The target was the acyl-coenzyme A thioesterase THEM4 from Fibrobacterota, possibly a single domain of it, and the binder was a 121-residue nanobody.

Target sequence: MRPLMHEPYPAGDLQLDRPAFIPKDSGNSPLELNRRRLRDIYHSGCLFNCHIPWLNFHFDDSGILHGVFTCNESGQGYDNMVHGGVIAAIIDASMAQCLMGHGIVGYTTDLSIKYRKPVLIDTKTELKTSIEEVNIGVLYSMKCEILQSRKLVAHATGRFYKTK

Starting nanobody: QVQLVESGGGLVQAGDSLRLSCAASGLTSNNYRMGWFRQAPGREREFVASIFLPTDTTYGTDSVKGRFAISRDNAKNTMYLQMNSLKPEDTAVYYCAATRLGNTLRDAEYWGQGTQVTVSS

Here is the predicted structure of the unmutated complex.
Amino acid sequence: MRPLMHEPYPAGDLQLDRPAFIPKDSGNSPLELNRRRLRDIYHSGCLFNCHIPWLNFHFDDSGILHGVFTCNESGQGYDNMVHGGVIAAIIDASMAQCLMGHGIVGYTTDLSIKYRKPVLIDTKTELKTSIEEVNIGVLYSMKCEILQSRKLVAHATGRFYKTK
Amino acid sequence: QVQLVESGGGLVQAGDSLRLSCAASGLTSNNYRMGWFRQAPGREREFVASIFLPTDTTYGTDSVKGRFAISRDNAKNTMYLQMNSLKPEDTAVYYCAATRLGNTLRDAEYWGQGTQVTVSS
């Protein structure tokens, strides 16, 4: 059985111009350094750290997390569509990673996802994840949007409780 | 409701330091991000530095890295930009910006009127 996304290999059927060695596209900003440090401490065995290294995250100047990925048939649900559970896992991972960049480690208390359009396999997929509200310093409200071909295909809200 | 007022600009010599202040009124919570932009004559407004208020997490553009530092005084609702080792290239009008957490600072909801910084050689 193959992983949800292939380990790094030459660009081909899964992504149009993807190189054989995929360079890290994250910068050295304080947000990116915090994200990697906390990920390595608290998520070293995480599915998206050990088995799906193709999920590339980076922060923009506003502190919003961006991700770029392409799901293959190993993540398929219905024909040609990414399984809704795989999308949920990616969204949750992006929210945790966004928090880690901001220096926060926490766990998911709820996640609400709206699937607006079919999320296609073998298609460049972009996400944006942000902190929308912080209550009493410990409850973090998160938002995520998923796009394919510049169209919103899914979006989510979630809440995380700070543990550290 | 949110209003931003910059101060602290002026004429200085290359190598000098200067601290800009952005007094913010109308902030009802820490659920904002704030930042500094600058615009030199004939150029587009460019990002300088930002602070994520809930955690005081900061970052800045490469051209000012190591020379400028953004900070905040929670008690006074004031954001600062400490500018060290100033160069003539730093000459610009500096603008304070603020927006809700989910928005980008480039499209910030609130802007100050700007303060002039002039660095002579």

The site took in the target's loop around Asp61 and Ser62, the strand from Lys128 to Val134, and helical residues including Leu31 and His102. Numbering runs sequentially along each chain, not by an antibody scheme. All structures and binding effects here were computed, not measured, and could be mistaken.

## Step 1: R33I

Applied to the starting nanobody, R33I was predicted to be highly beneficial for binding. The original could not be placed reliably on the target, whereas the variant settled with Ile33, in CDR1, against the target's Ser62. Removing a long, charged side chain may have let the surfaces meet. This became the best design so far.

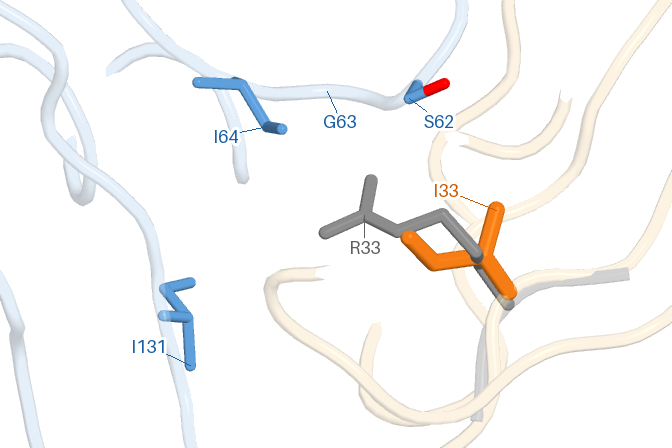
R33I near target Ser62, Gly63, Ile64 and Ile131, with the old side chain gray, the new one orange and target residues blue. The close-ups each come from a single predicted structure, whose polar contacts are dashed; the description keeps to bonds found in a majority of the models.

## Step 2: N31D

For N31D, the computed verdict was strongly unfavorable. Asn31 in CDR1 had rested on the target's Glu133 and hydrogen-bonded to its Val134 backbone. Aspartate cannot donate a hydrogen bond and brings negative charge toward that glutamate, which may explain why no convincing pose remained. Asn31 stayed.

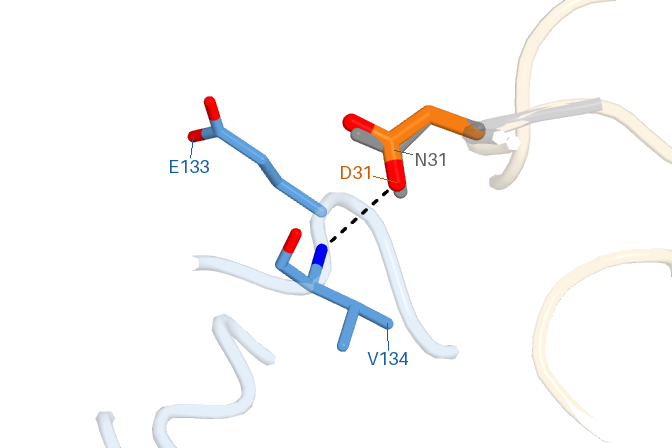
N31D beside target Glu133 and Val134.

## Step 3: T57L+T104Y

The T57L+T104Y variant probably bound more strongly, according to the model. In CDR2, Leu57 gave up threonine's hydrogen bond to the target's His102 but packed against both that residue and Leu31. In CDR3, Tyr104 lay against the target's Ile64, which threonine had only grazed. The added nonpolar contact perhaps outweighed the packing lost by binder Thr55 and Tyr59. Both changes were kept.

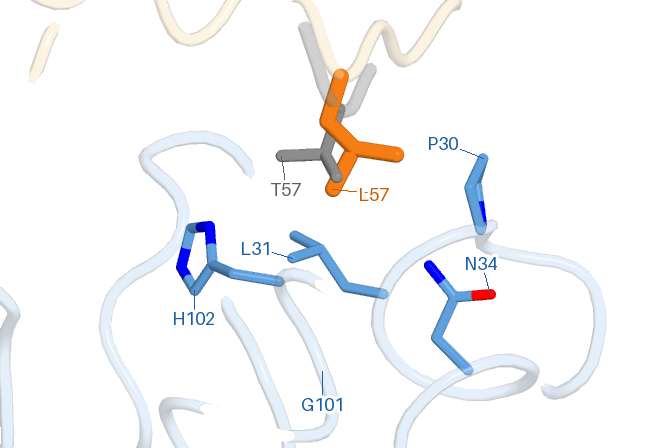
T57L among target Pro30, Leu31, Asn34, Gly101 and His102.

## Step 4: L101Q+Y104L

With L101Q+Y104L, the complex was expected to be much less stable. Binder Leu101 had covered the target's Ile131 and Glu132, and Tyr104 its Ile64. Making one polar and stripping the other of its ring left no dependable pose, though either could have been responsible. Neither was kept.

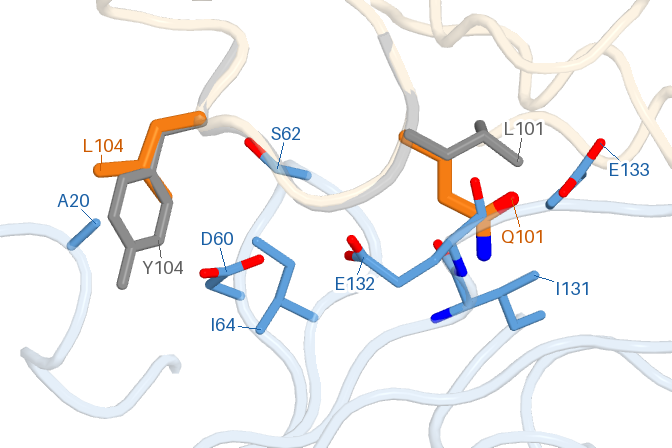
Y104L and L101Q laid onto the earlier pose, near target Ile64, Ile131 and Glu132.

## Step 5: S50Y+F52Y+Y104W

From what the model said, S50Y+F52Y+Y104W likely diminished binding. Binder Tyr50 and Tyr52 made new backbone hydrogen bonds to the target's Gly63 and Ser62, respectively, and Trp104 reached its Ile22. However, position 52 left the target's Ile131, and binder Ile33 came away from Ser62. Three larger side chains may have crowded the loop, and the set was dropped.

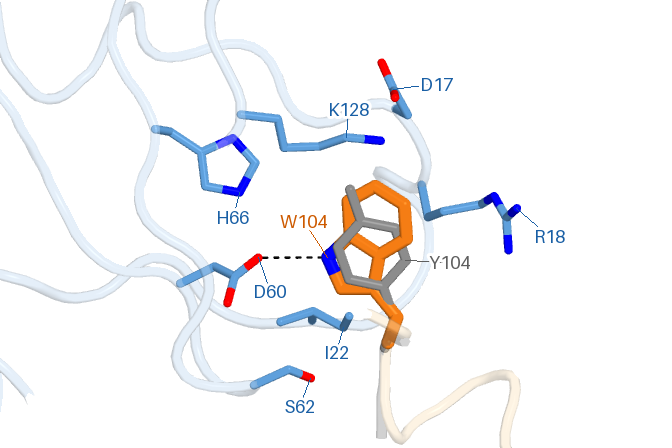
Y104W near target Arg18, Ile22, His66 and Lys128.

## Step 6: F52P

On its own, F52P was predicted to be severely detrimental. Phe52 in CDR2 had spanned the target's His102 and Ile131; proline touched His102 and Gly63 but missed Ile131. Binder Asp62 also came close to the like-charged target Asp25. Lost packing and proline's constraint on the backbone were both plausible causes, and Phe52 stayed.

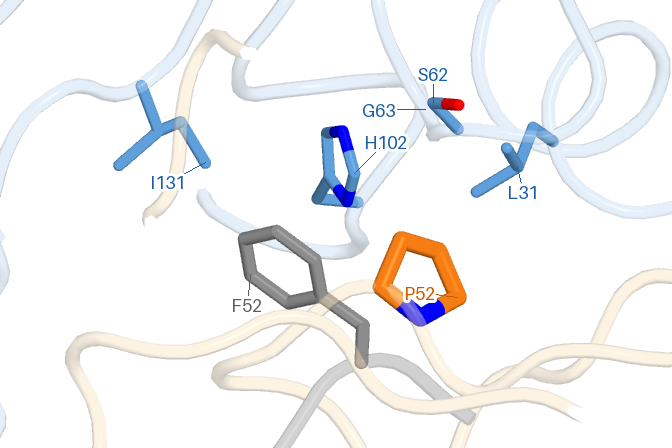
F52P near target Ser62, Gly63, His102 and Ile131.

## Step 7: L101Y+G102T+Y104H

The modelled verdict on L101Y+G102T+Y104H was very unfavorable, with no credible pose. Binder Leu101 and Gly102 had lain along the target strand at Ile131 and Glu132, where extra bulk may not have fitted. Histidine also offered the target's Ile64 a smaller, more polar ring. All three were discarded.

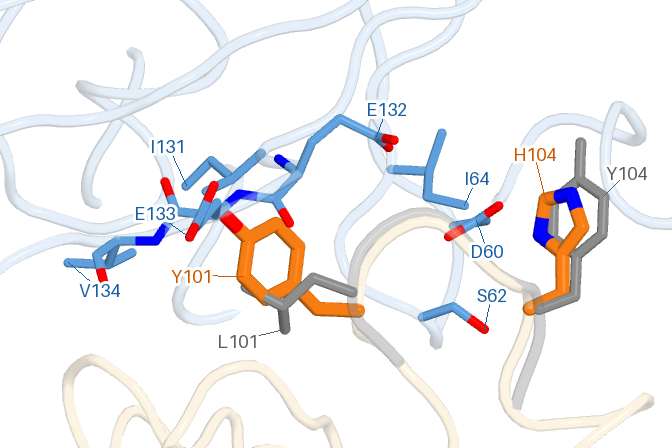
Y104H and L101Y laid onto the earlier pose, near target Ile64, Ile131, Glu132 and Glu133.

## Step 8: L57S+L101I+L105I

The L57S+L101I+L105I variant was predicted to bind more strongly. Binder Ser57 restored a hydrogen bond to the target's His102 while still touching Leu31, and binder Thr55 bonded to that histidine too. Ile101 extended its packing along the target strand to Glu133. Ile105 kept the backbone hydrogen bond to the target's Ser62 and added packing on Asp61 and Ser62. These modest reshapings seemed to improve the fit together, and gave the new best design so far.

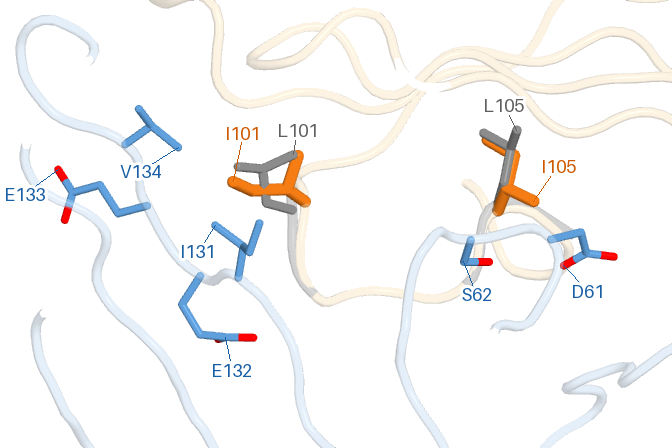
L101I and L105I near target Asp61, Ser62, Ile131, Glu132 and Glu133.

## Step 9: I101Y+Y104V

Once the binder acquired I101Y+Y104V, the computed complex was far less stable and had no well-defined arrangement. Binder Tyr104 had by now been packing on the target's Arg18, Ala20 and Ile64 and hydrogen-bonding to Lys128, a reach valine could not match. A ring at 101 may also have disturbed the fit to the target strand. The pair was dropped.

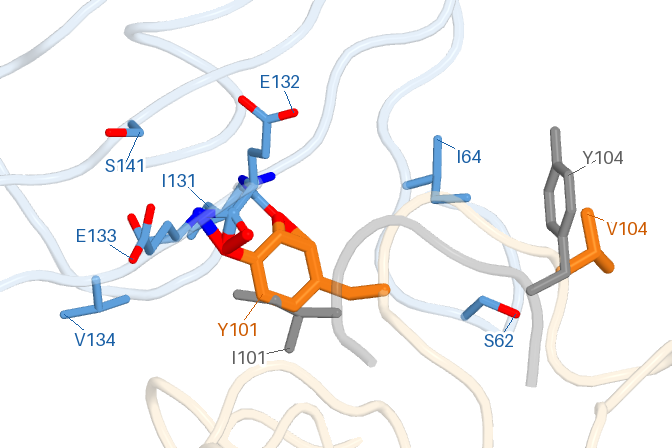
I101Y and Y104V near target Ser62, Ile64, Ile131, Glu132 and Glu133.

## Step 10: I33N+F52L+I101L

The model suggested that I33N+F52L+I101L weakened binding. Binder Asn33 only brushed the target's Ser62, Leu52 traded His102 and Ile131 for Ser62, and Leu101 lost Glu133. CDR2 appeared to shift: Leu53 and Pro54 gained contacts with the target's His102, while Thr55 lost its own and Pro54 left the target's Val134. The gains apparently did not compensate, and nothing was kept.

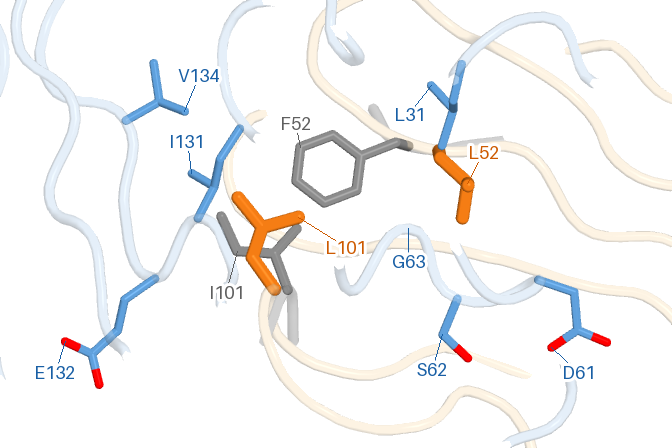
I101L and F52L near target Ser62, Gly63, Ile131 and Glu132.

## Step 11: F52V+Y59F

Applied together, F52V+Y59F was predicted to be about neutral. Binder Val52 held the target's His102 but lost Ile131, so that contact alone was unlikely to explain the proline result. Phe59 retained the target's Ser29 and Asp61 while losing Pro23 and Asp60. The contacts did not show why these losses cost so little, and the best design so far stood.

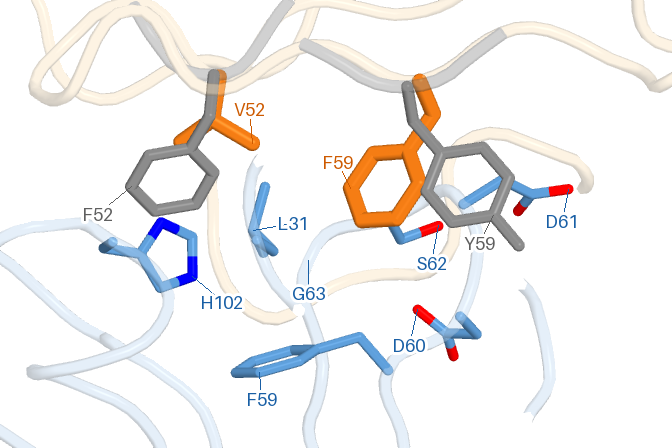
Y59F and F52V near target Leu31, Asp60, Asp61 and His102.

## Step 12: N31Q+S50D+Y104F

For N31Q+S50D+Y104F, the predicted verdict was heavily unfavorable, and no pose could be trusted. Binder Ser50 had hydrogen-bonded to the backbone of the target's Asp61, so aspartate there risked repulsion. Gln31 lengthened the amide that had bonded to the target's Val134, and Phe104 lacked the hydroxyl for its Lys128. Any of these might have mattered, and none was kept.

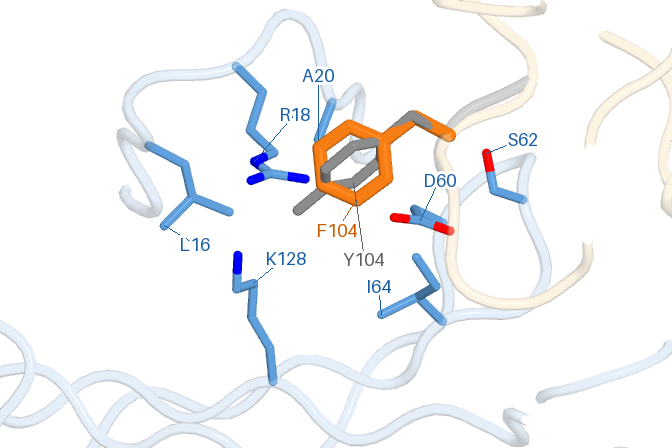
Y104F laid onto the earlier pose, near target Arg18, Ala20, Ile64 and Lys128.

## Step 13: P54I+Y104I

The P54I+Y104I variant probably bound far less strongly in the model. Binder Ile54 touched the target's Val134 as proline had, but Ile104 only skimmed Ser62 and Ile64, losing tyrosine's packing and its bond to Lys128. Binder Phe52 also slid from the target's Ile131 toward Ser62 and Gly63. The missing tyrosine seemed the likelier cause, though it was not isolated. Both changes were dropped.

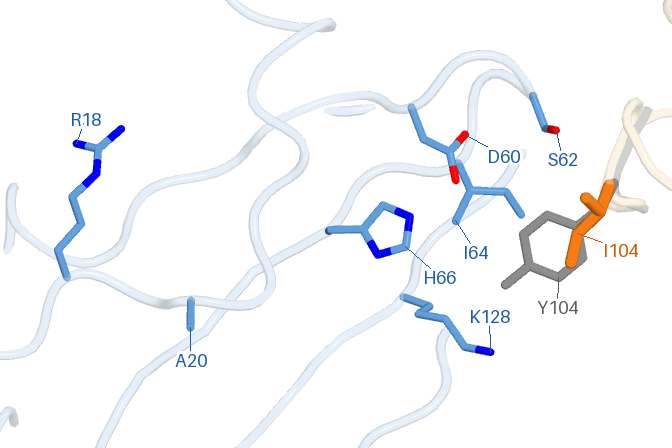
Y104I near target Arg18, Ala20, Ile64 and Lys128.

## Step 14: I33T+Y59Q+N103R

With I33T+Y59Q+N103R, the complex was expected to be about as stable as before. Binder Gln59 hydrogen-bonded to the target's Ser29 and Asp60 backbone and packed on Leu31, perhaps making up for the lost ring. Thr33 loosened the contact with the target's Ser62, binder Ser57 left Leu31, and position 103 remained peripheral. The changes were not carried forward.

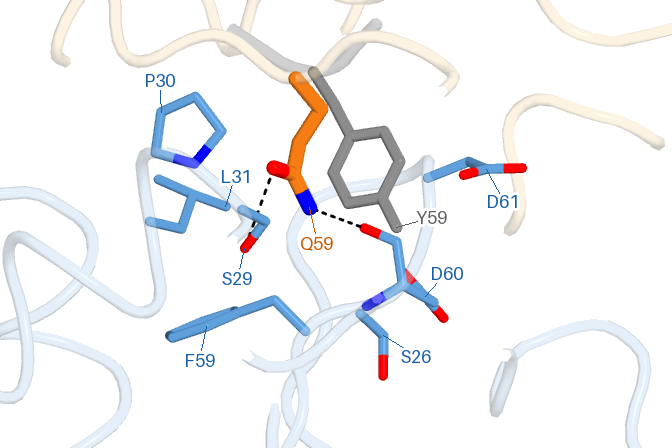
Y59Q near target Ser29, Leu31, Asp60 and Asp61.

## Step 15: T55L

By the model's account, T55L likely reduced binding. Binder Leu55 still packed on the target's His102 and Ile104 and even reached Tyr140, but could not hydrogen-bond to the histidine. The backbone bond between binder Gly102 and target Ile131 also disappeared. Extra nonpolar surface seemed a poor exchange for those two bonds, so Thr55 stayed.

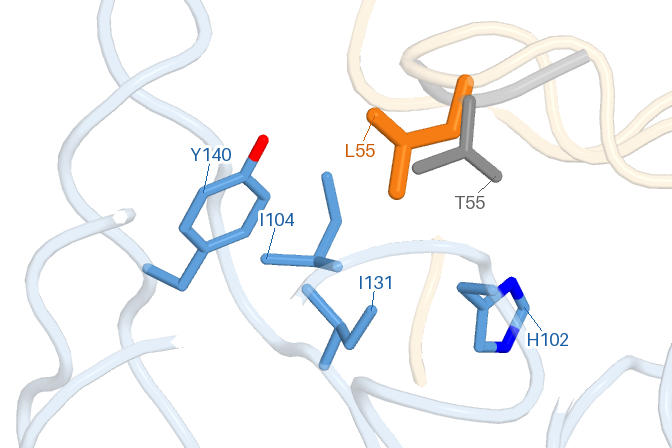
T55L among target His102, Ile104, Ile131 and Tyr140.

## Step 16: I33A+I101L+R106Y

In this binder, I33A+I101L+R106Y was predicted to be very detrimental. Arg106 in CDR3 had formed a salt bridge with the target's Asp61 and packed on Phe21; tyrosine did neither. Ala33 lost the target's Ser62 and Leu101 its Glu133, while binder Tyr59, Gly102 and Tyr104 each shed a contact. The salt bridge was a plausible part of this broad loosening, and the set was dropped.

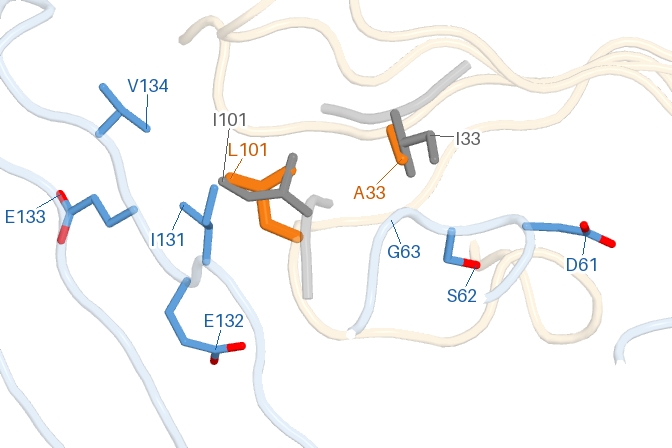
I101L and I33A near target Asp61, Ser62, Ile131, Glu132 and Glu133.

## Step 17: I33V+N103K+E109Q

The computed verdict on I33V+N103K+E109Q was favorable. Binder Val33 touched the target's Ser62 more lightly than isoleucine had, Lys103 stayed at the fringe of Ser62 and Ile64, and position 109 made no lasting contact before or after. These contacts did not explain the gain. A more positive binder might suit this acidic site, although Arg103 had come with no net gain in step 14. All three were kept.

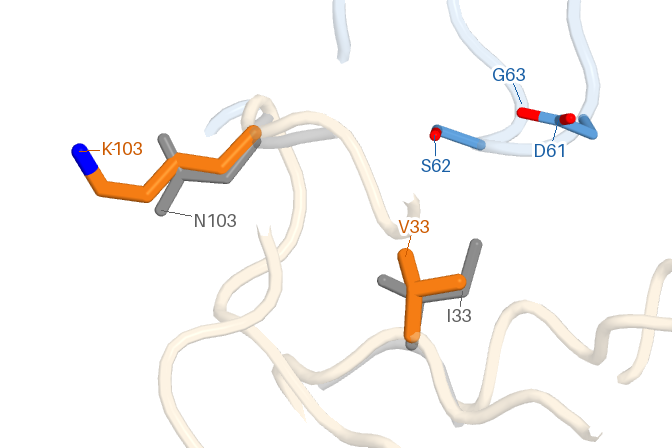
I33V and N103K near target Asp61, Ser62 and Gly63.

## What the target wants

The step 17 design was the best overall, with a confidently modelled interface and far better predicted binding than the start. It carried R33V+T57S+L101I+N103K+T104Y+L105I+E109Q.

Final nanobody: QVQLVESGGGLVQAGDSLRLSCAASGLTSNNYVMGWFRQAPGREREFVASIFLPTDSTYGTDSVKGRFAISRDNAKNTMYLQMNSLKPEDTAVYYCAATRIGKYIRDAQYWGQGTQVTVSS

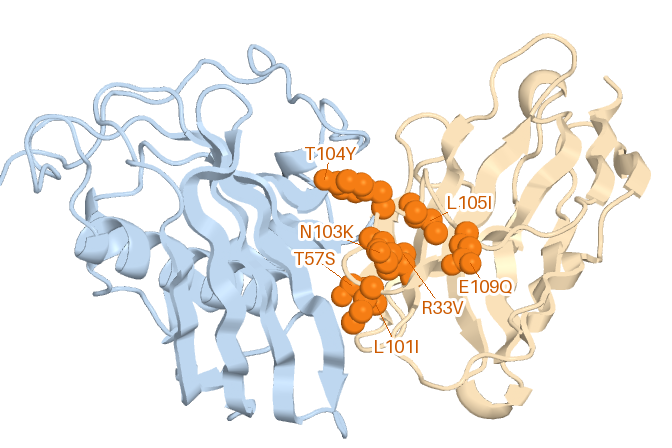
The final complex, with the target pale blue, the binder pale orange and side chains that differ from the start as orange spheres.

The predictions favored a compact, uncharged residue at binder position 33, valine or isoleucine, beside the target's Ser62. In CDR3, they favored Ile101 and Gly102 along the target strand at Ile131, Tyr104 over its Ala20 and Ile64, and Ile105 and Arg106 at its Asp61 and Ser62. Every variant replacing Tyr104 fared worse, though always alongside other changes.

Around the target's His102, the predictions favored small hydroxyl side chains at binder positions 55 and 57, with a nonpolar residue such as phenylalanine at 52. Binder Asn31 and Ser50 supplied hydrogen bonds to the target backbone, and framework Lys65 paired with the target's Asp25. Positions 59 and 103 appeared more forgiving.

The clearest things to avoid, each tested alone, were arginine at 33, aspartate at 31, proline at 52 and leucine at 55. Combined changes also argued against aspartate at 50, a ring or polar side chain at 101, and giving up Arg106.